A nanobody against a phage head morphogenesis protein

The surface covered by this nanobody (VHH) lies on a phage head morphogenesis protein of the SPP1 gp7 family, from Ligilactobacillus ruminis. It is formed largely of helices and loops, with aromatic and aliphatic side chains set among charged ones. The nanobody meets it with both its framework and its third complementarity-determining region, CDR3.

Target sequence, possibly one domain of the protein: MPTLPAHPNCRCALSAYWKDEKSNVEVARLKRKKNTEKRVTINKEKQRKLIAEFRKNGGKVWQDAEAEAYLKKKGANAIVLSEDLIALKNKPTISEVLEELYHVKQFRDGKIDLTNVSRYKAEIEAQNYLLSVKNLYNIPKEEILETKANLQYWKERLKNEKNRNY

Starting nanobody: QVQLQESGGGVVGPGGSLRLACAFSGRTSSLKIMAWFRQTPGEERDFVAAIKTGDGSTSYGDFVEGRFTITRDNAKNTVNLQMNFLKPEDTADYYCAAGLGTGWRYALDYWGQGTQVTVSS

Predicted structure:
């Protein structure tokens, strides 16, 4: 696993990735615990099966205690670090694994750039993917509810961004 | 650790030019992307420009419209943003950033303090 340097207390980092903390519905969604009331994690055998193709193609999963600290600092449940590296919690949900694998595919397909519009569209696409495979992977109802809430959130972010003056 | 320091901000008239510089120090060899963002108060941060350390490829936010150029100077360990034909709408705090991965989902791991660009009418 690559060694990740410590990030100084930069106010820009707080706004760069997790600006979500300031959305109009952010507090209600963060405090709504219905779809996170009981976090259902997947065992290591199921994780291995899900990520087998990624690893066969040279992908690496960063998943130790340092990865969890990194994710917590970034305010994220999982992160794609490169086309060949993802960070996951030690005990992820099935949606967390599937979503990051989908984001790897988006990255490899050249769908990802650093603009807000591209980011919001990519997030919407990932949530729709999770909904499309919910029965295939027996995704728990609580995660499906969270995915639907996230889908609505990103759609609102996209709408607001398209209405901005530059 | 990697530390970033912006410089070159200031006040300029419409149509003018500025060159921003971002100096990198520390362990920079693992960085995959170096970028500029900007932010005005009350708005979401906007992507300005990025350069990949591997192949030198660049990308720009749509609002740039060919007016800005990102370059990397390995000898000086800097990344520069040449800003031409500046408009009042370009007034913002400009931040350099760098990360271990590429793409929008990667948290850019390192951020500078920002440098103000003001384009006065």
């Amino acid at each position: 696993m690559p060694t990740l340097p410590a990030h100084p207390n930069c106010r820009c980092a707080l706004s760069a990735y997790w600006k979500d903390e300031k959305s109009n519905v952010e507090v209600a969604r963060l405090k709504r615990k219905k779809n996170t009331e009981k976090r259902v994690t997947i065992n290591k055998e199921k994780q291995r099966k899900l990520i087998a193709e990624f690893r066969k193609n040279g992908g690496k999963v960063w998943q130790d205690a340092e990865a969890e600290a990194y994710l917590k600092k970034k305010g994220a449940n999982a992160i794609v670090l490169s086309e060949d590296l993802i960070a996951l919690k030690n005990k992820p949900t099935i949606s967390e694994v599937l979503e990051e694998l989908y984001h790897v595919k988006q990255f490899r397909d050249g769908k990802i750039d650093l603009t807000n519009v591209s980011r919001y569209k990519a997030e919407i696409e990932a949530q729709n993917y999770l909904l499309s495979v919910k029965n295939l992977y027996n995704i728990p109802k609580e995660e499906i509810l969270e995915t639907k809430a996230n889908l609505q959130y990103w759609k609102e972010r996209l709408k607001n961004e398209k209405n901005r003056n530059y | 650790q990697v530390q970033l320091q912006e410089s070159g901000g200031g006040v300029v008239g419409p149509g003018g030019s500025l060159r921003l510089a971002c100096a990198f120090s520390g362990r920079t060899s693992s960085l995959k992307i170096m970028a500029w963002f900007r932010q005005t108060p009350g708005e979401e941060r906007d992507f300005v420009a990025a350069i990949k350390t591997g192949d030198g490829s660049t990308s720009y936010g749509d609002f740039v419209e060919g007016r800005f150029t990102i370059t990397r100077d390995n000898a000086k360990n800097t990344v520069n943003l040449q800003m031409n034909f500046l408009k009042p709408e370009d007034t913002a705090d400009y931040y350099c950033a760098a990360g271990l991965g590429t793409g929008w989902r990667y948290a850019l791991d390192y951020w500078g303090q920002g440098t103000q660009v003001t384009v006065s009418s």

Residues are numbered sequentially along each chain, not by an antibody scheme. At the start, framework residues Phe37 and Phe47 rest on target Leu114, while Glu43, Glu44 and Asp46 pair with target arginines. In CDR3, Trp104 and Arg105 lie against target His103 and Glu123, and Asp109 pairs with target Lys74.

Every structure and outcome here comes from computation rather than from an assay. Each variant is built on and compared with the template, the best design up to that point.

1. Gly101→Leu, in CDR3, leaves predicted binding about the same. The glycine only grazes target Leu81, whereas the leucine packs against it, and the binder shifts on the surface. This added nonpolar contact is apparently not enough to matter, and the edit is not kept.

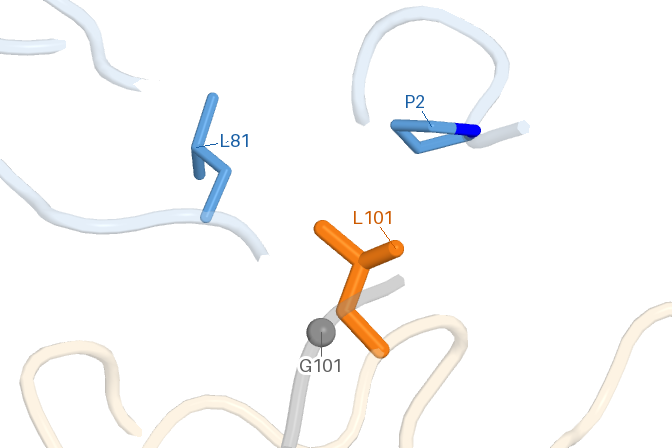
Gly101→Leu with target Pro2 and Leu81, showing the old side chain in gray, the new one in orange and target residues in blue. Only one of the repeated predictions is pictured each time, with dashes for its possible hydrogen bonds; a bond that most other predictions lack is treated as absent in the text.

2. Thr102→Leu, in CDR3, is predicted to be harmless but brings no gain. The threonine rests on target Phe107, while the larger leucine only brushes Phe107 and Leu81. Its greater hydrophobicity does not turn into closer packing, and the template stands.

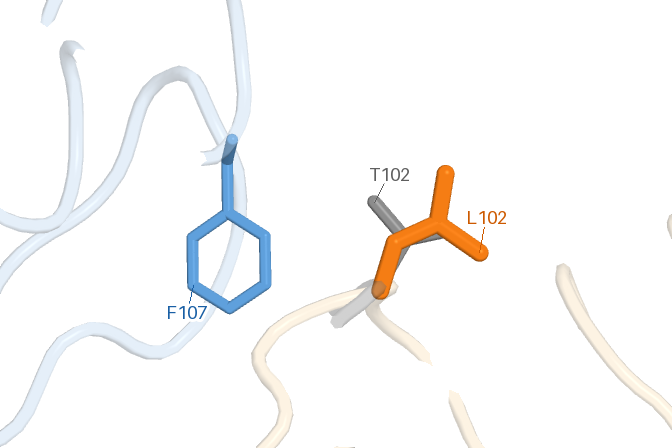
Thr102→Leu beside target Phe107.

3. With Gly103→Ala, in CDR3, predicted affinity is essentially unchanged. The glycine makes glancing contact with target Phe107 and Leu114. The alanine lies against target Val80, Leu81 and Phe107, and its backbone hydrogen-bonds to that of Leu81. Elsewhere, binder Tyr106 gains contact with target Cys12, but binder Trp104 leaves target His103. Gains and losses may cancel, and the glycine stays.

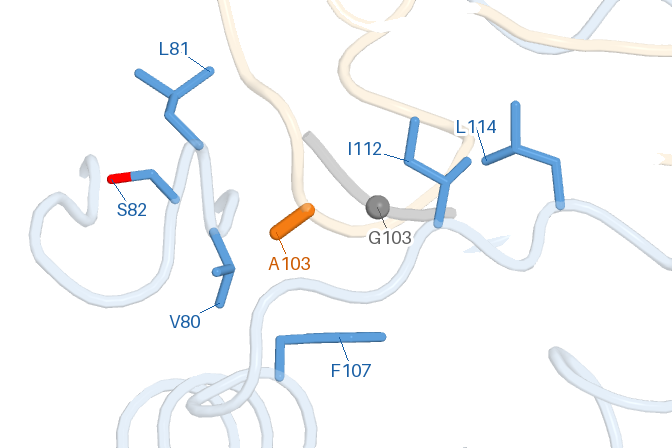
Gly103→Ala among target Val80, Leu81, Phe107 and Leu114.

4. Thr102→Ser makes no clear difference to predicted binding. Lacking the threonine's methyl group, the serine only skims target Phe107 and Glu83. Since both serine and leucine loosen the contact with Phe107 without penalty, it probably contributes little. The edit is set aside.

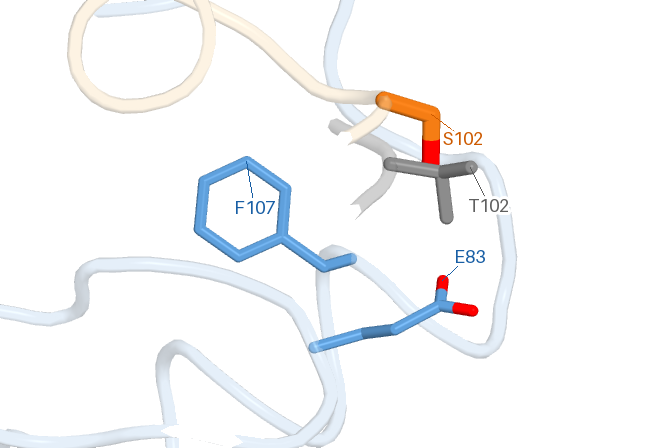
Thr102→Ser with target Glu83 and Phe107.

5. Leu100→Met, in CDR3, is expected to bind about as well as the template. The leucine scarcely reaches target Leu81, and the more flexible methionine is just as marginal beside Leu81 and Ser82. Binder Arg105 picks up target Phe107, while binder Trp104 loses target Glu123. Position 100 appears peripheral, and the leucine remains.

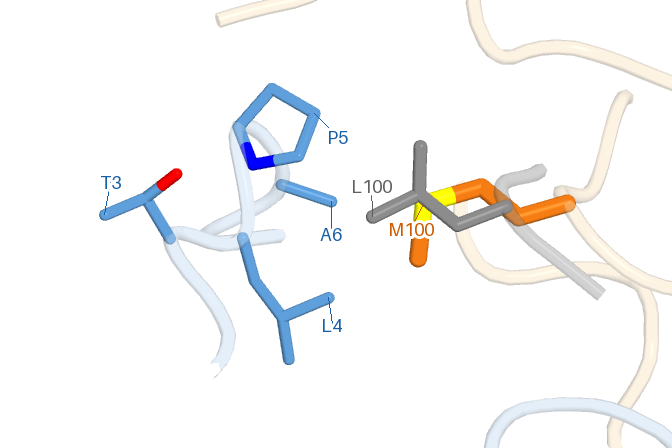
Leu100→Met with target Thr3, Leu4, Pro5 and Ala6.

6. Ile33→Val, in CDR1, is predicted to be neutral. Shortening the side chain removes a faint touch on target Leu114 and leaves no consistent contact. There was probably little to lose, and the template is unchanged.

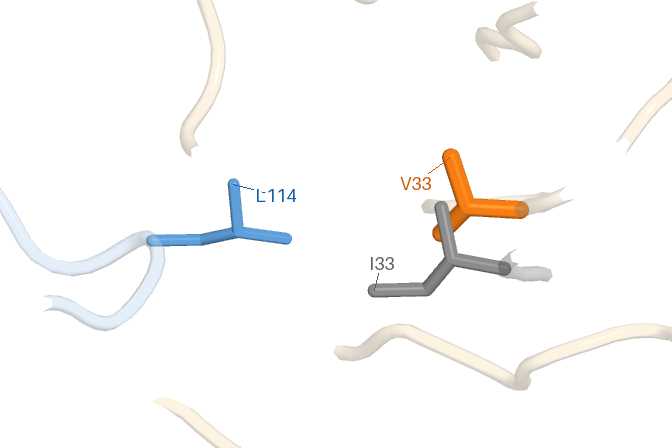
Ile33→Val with target Leu114.

7. After Arg105→Lys, in CDR3, predicted affinity holds roughly steady. The arginine forms salt bridges with target Glu99, Glu100 and Glu123 and a hydrogen bond with His103. The lysine keeps the charge but none of these bonds, lying loosely near target Phe107, Leu114 and Arg119, and binder Trp104 loses target Glu123. The salt bridges thus seem to offer little net benefit, perhaps because charged groups must shed water to form them. The edit is not adopted.

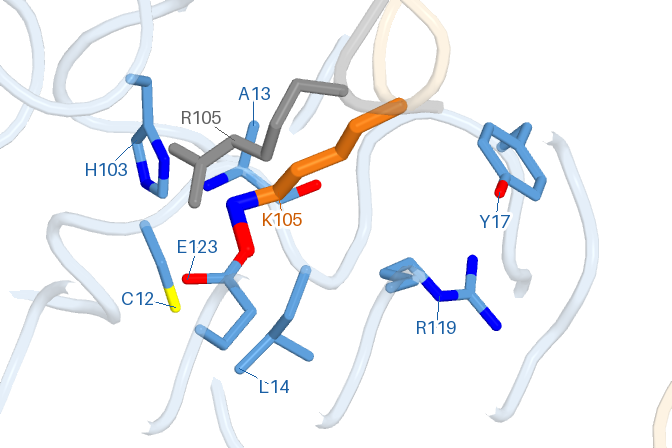
Arg105→Lys with target residues including Tyr17, His103, Arg119 and Glu123.

8. Arg105→Gln makes predicted binding stronger. The glutamine also gives up the arginine's salt bridges, but in the shifted complex its neutral amide hydrogen-bonds to target Asn116. Lysine left the same partners without any gain, so the benefit plausibly comes from this new bond, from removing a positive charge near target Arg119, or from both. This variant becomes the template.

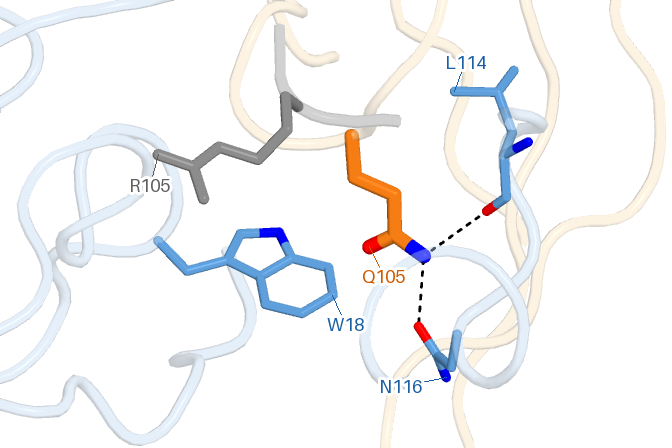
Arg105→Gln, with the old binder superimposed on the new pose, beside target Trp18, Leu114 and Asn116.

9. With Leu108→His, in CDR3, predicted affinity decreases sharply. Both residues make only slight contact with target Lys74, and as the binder moves, its Trp104 gains contact with target Leu114. These contacts do not explain so large a loss. The leucine may support the shape of the loop in a way that a more polar ring cannot, and it is retained.

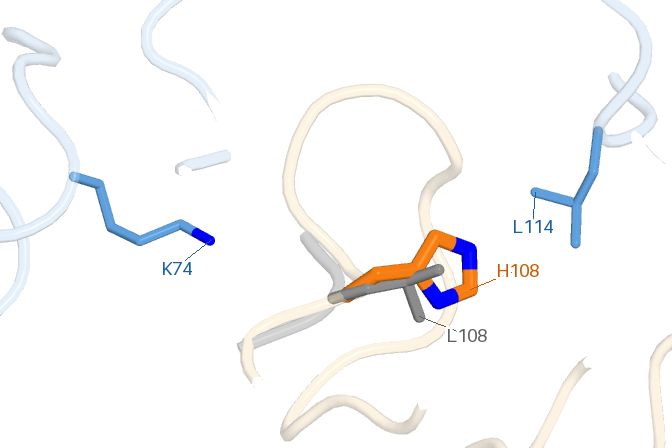
Leu108→His with target Lys74 and Leu114.

10. Thr102→Pro is predicted to be harmful. In the current template, the threonine's backbone hydrogen-bonds to that of target Leu81, a strand residue. The proline loses this bond and rests on target Ile112 instead. Leucine and serine were tolerated in the earlier template, which points to a backbone effect: proline has no amide hydrogen and restricts how the chain can bend. The threonine stays.

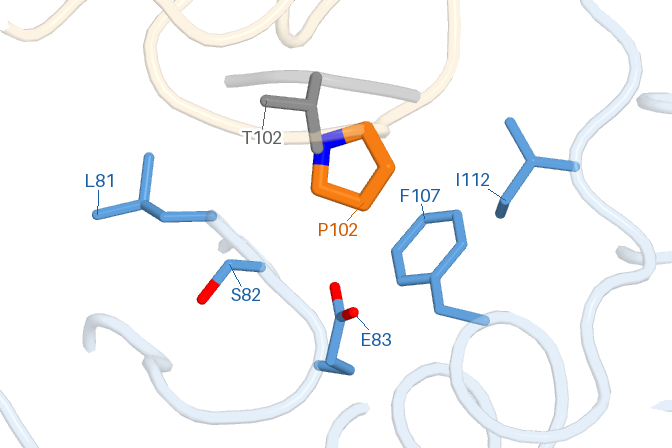
Thr102→Pro among target Leu81, Ser82, Glu83, Phe107 and Ile112.

11. The variant carrying Trp104→Phe, in CDR3, is expected to be a weaker binder. The tryptophan spans target Val80, His103, Ile112, Arg119 and Ala122, whereas the phenylalanine packs only against Phe107. Binder Thr102 gains a backbone hydrogen bond to target Glu83, and binder Tyr106 loses target Ile79. The smaller ring probably cannot bridge strand and helices as the indole does, and the template keeps its tryptophan.

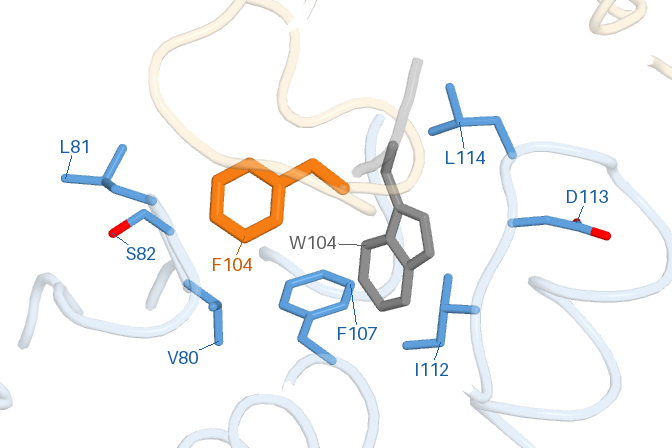
Trp104→Phe with target residues including Val80, Leu81, Phe107 and Ile112.

12. Ala50→Val, in CDR2, makes predicted binding weaker. The alanine hardly reaches target Leu114, while the valine presses against it. That leucine already lies against the framework in the starting design, so a branched side chain may crowd it and nudge the binder into a poorer fit. The edit is dropped.

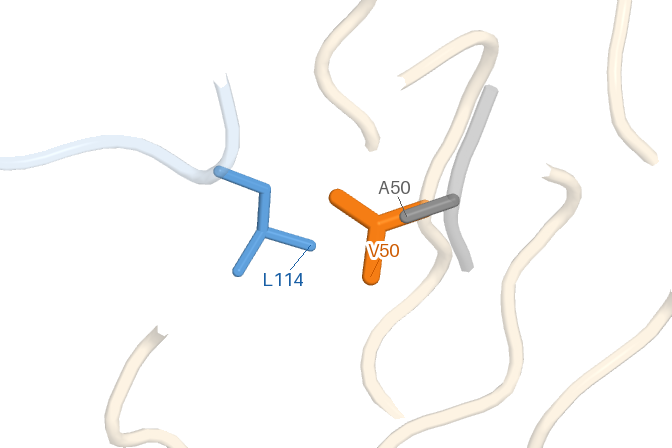
Ala50→Val beside target Leu114.

13. With Tyr106→Asp, in CDR3, predicted affinity increases. The tyrosine lies against target Tyr17, Ile79 and Arg119 and hydrogen-bonds to the backbone of Val80. The aspartate trades these contacts for a salt bridge with Arg119, while keeping a backbone hydrogen bond to target Lys74. A complementary charge seems to suit this arginine better than an aromatic ring does. Asp106 joins Gln105 in the template.

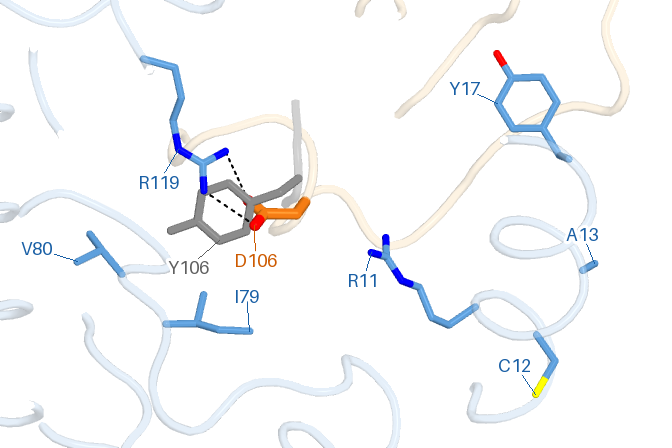
Tyr106→Asp with target residues including Tyr17, Ile79, Val80 and Arg119.

14. Asp106→Trp is predicted to be very harmful. The indole lies against target Arg119, but the salt bridge and the backbone bond to target Lys74 both disappear. Binder Ala107 also loses target Leu81, although binder Trp104 gains target Asp113. As with tyrosine, aromatic bulk appears to be a poor substitute for negative charge here, and the aspartate remains.

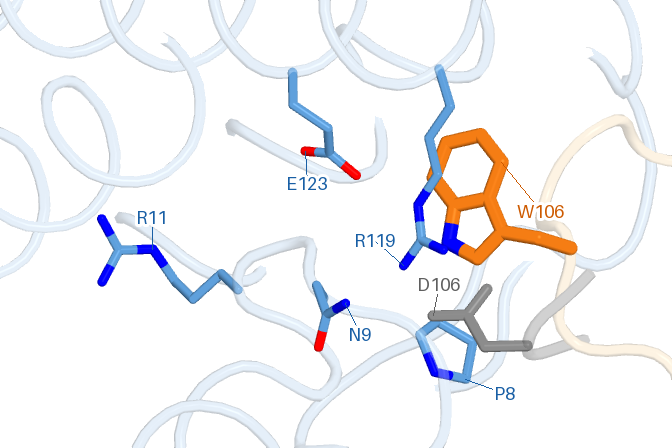
Asp106→Trp with target Pro8, Asn9, Arg11, Arg119 and Glu123.

15. Gly101→Phe is predicted to be helpful. Where the glycine only brushes target Leu81 and Ser82, the phenyl ring covers Leu81 and Leu85, and binder Trp104 regains contact with target Val80. Leucine at this position reached only Leu81 and gave no gain, so the ring's wider coverage may be the difference. The two were tested on different templates, however, and the intervening edits may also matter. This variant becomes the template.

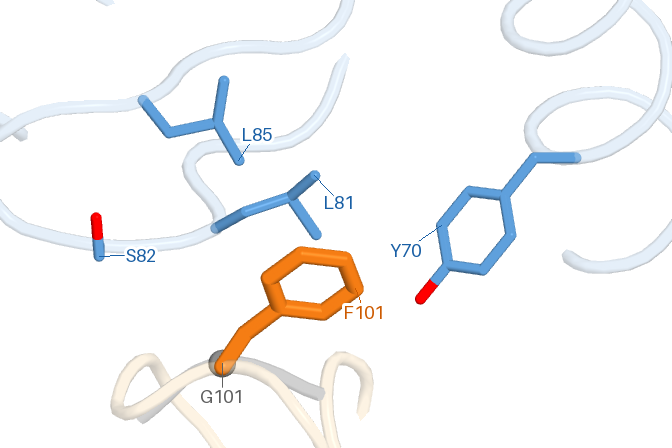
Gly101→Phe with target Tyr70, Leu81, Ser82 and Leu85.

The best design overall carries Gly101→Phe/Arg105→Gln/Tyr106→Asp. Its predicted binding is far stronger than that of the starting nanobody, and its interface is modelled with confidence.

Final nanobody: QVQLQESGGGVVGPGGSLRLACAFSGRTSSLKIMAWFRQTPGEERDFVAAIKTGDGSTSYGDFVEGRFTITRDNAKNTVNLQMNFLKPEDTADYYCAAGLFTGWQDALDYWGQGTQVTVSS

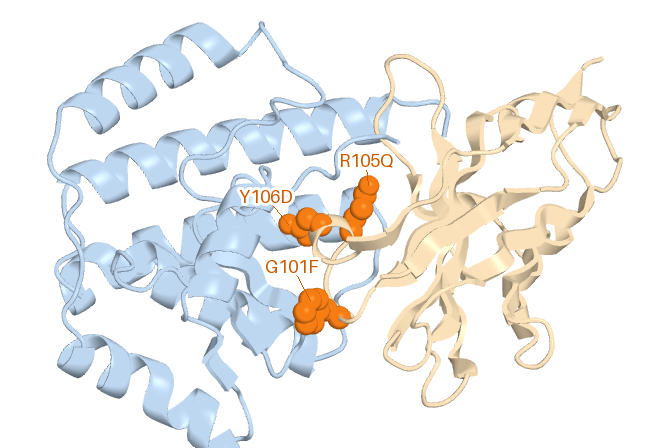
The whole final complex, with the target in pale blue, the binder in pale orange and the side chains that differ from the start as orange spheres.

Against this target, the predictions favor a CDR3 that combines aromatic packing with well-placed acids. Binder Phe101 covers target Leu81 and Leu85, and Trp104 sits among target Val80, His103, Phe107, Ile112, Arg119 and Ala122. Between them, the backbone of Gly103 pairs with that of target Leu81. Binder Asp106 engages target Arg119 and Asn9, and the unedited Asp109 engages target Lys74 and Tyr70. At position 105, neutral glutamine is preferred to arginine or lysine, although its bond to target Asn116 is not among the final contacts.

The framework supplies the rest of the modelled interface, through residues that no edit tests. Its Glu43, Glu44 and Asp46 pair with target Arg157 or Arg164, while Phe47, Phe63 and Tyr95 rest on target Leu114, Tyr166 and Pro2, respectively.

The predictions disfavor proline at binder position 102, a smaller ring at 104, aromatic bulk in place of the acid at 106, histidine at 108 and valine at 50. They do not reward extra contact for its own sake, and because every edit shifts the binder's placement, each is best judged across the whole interface.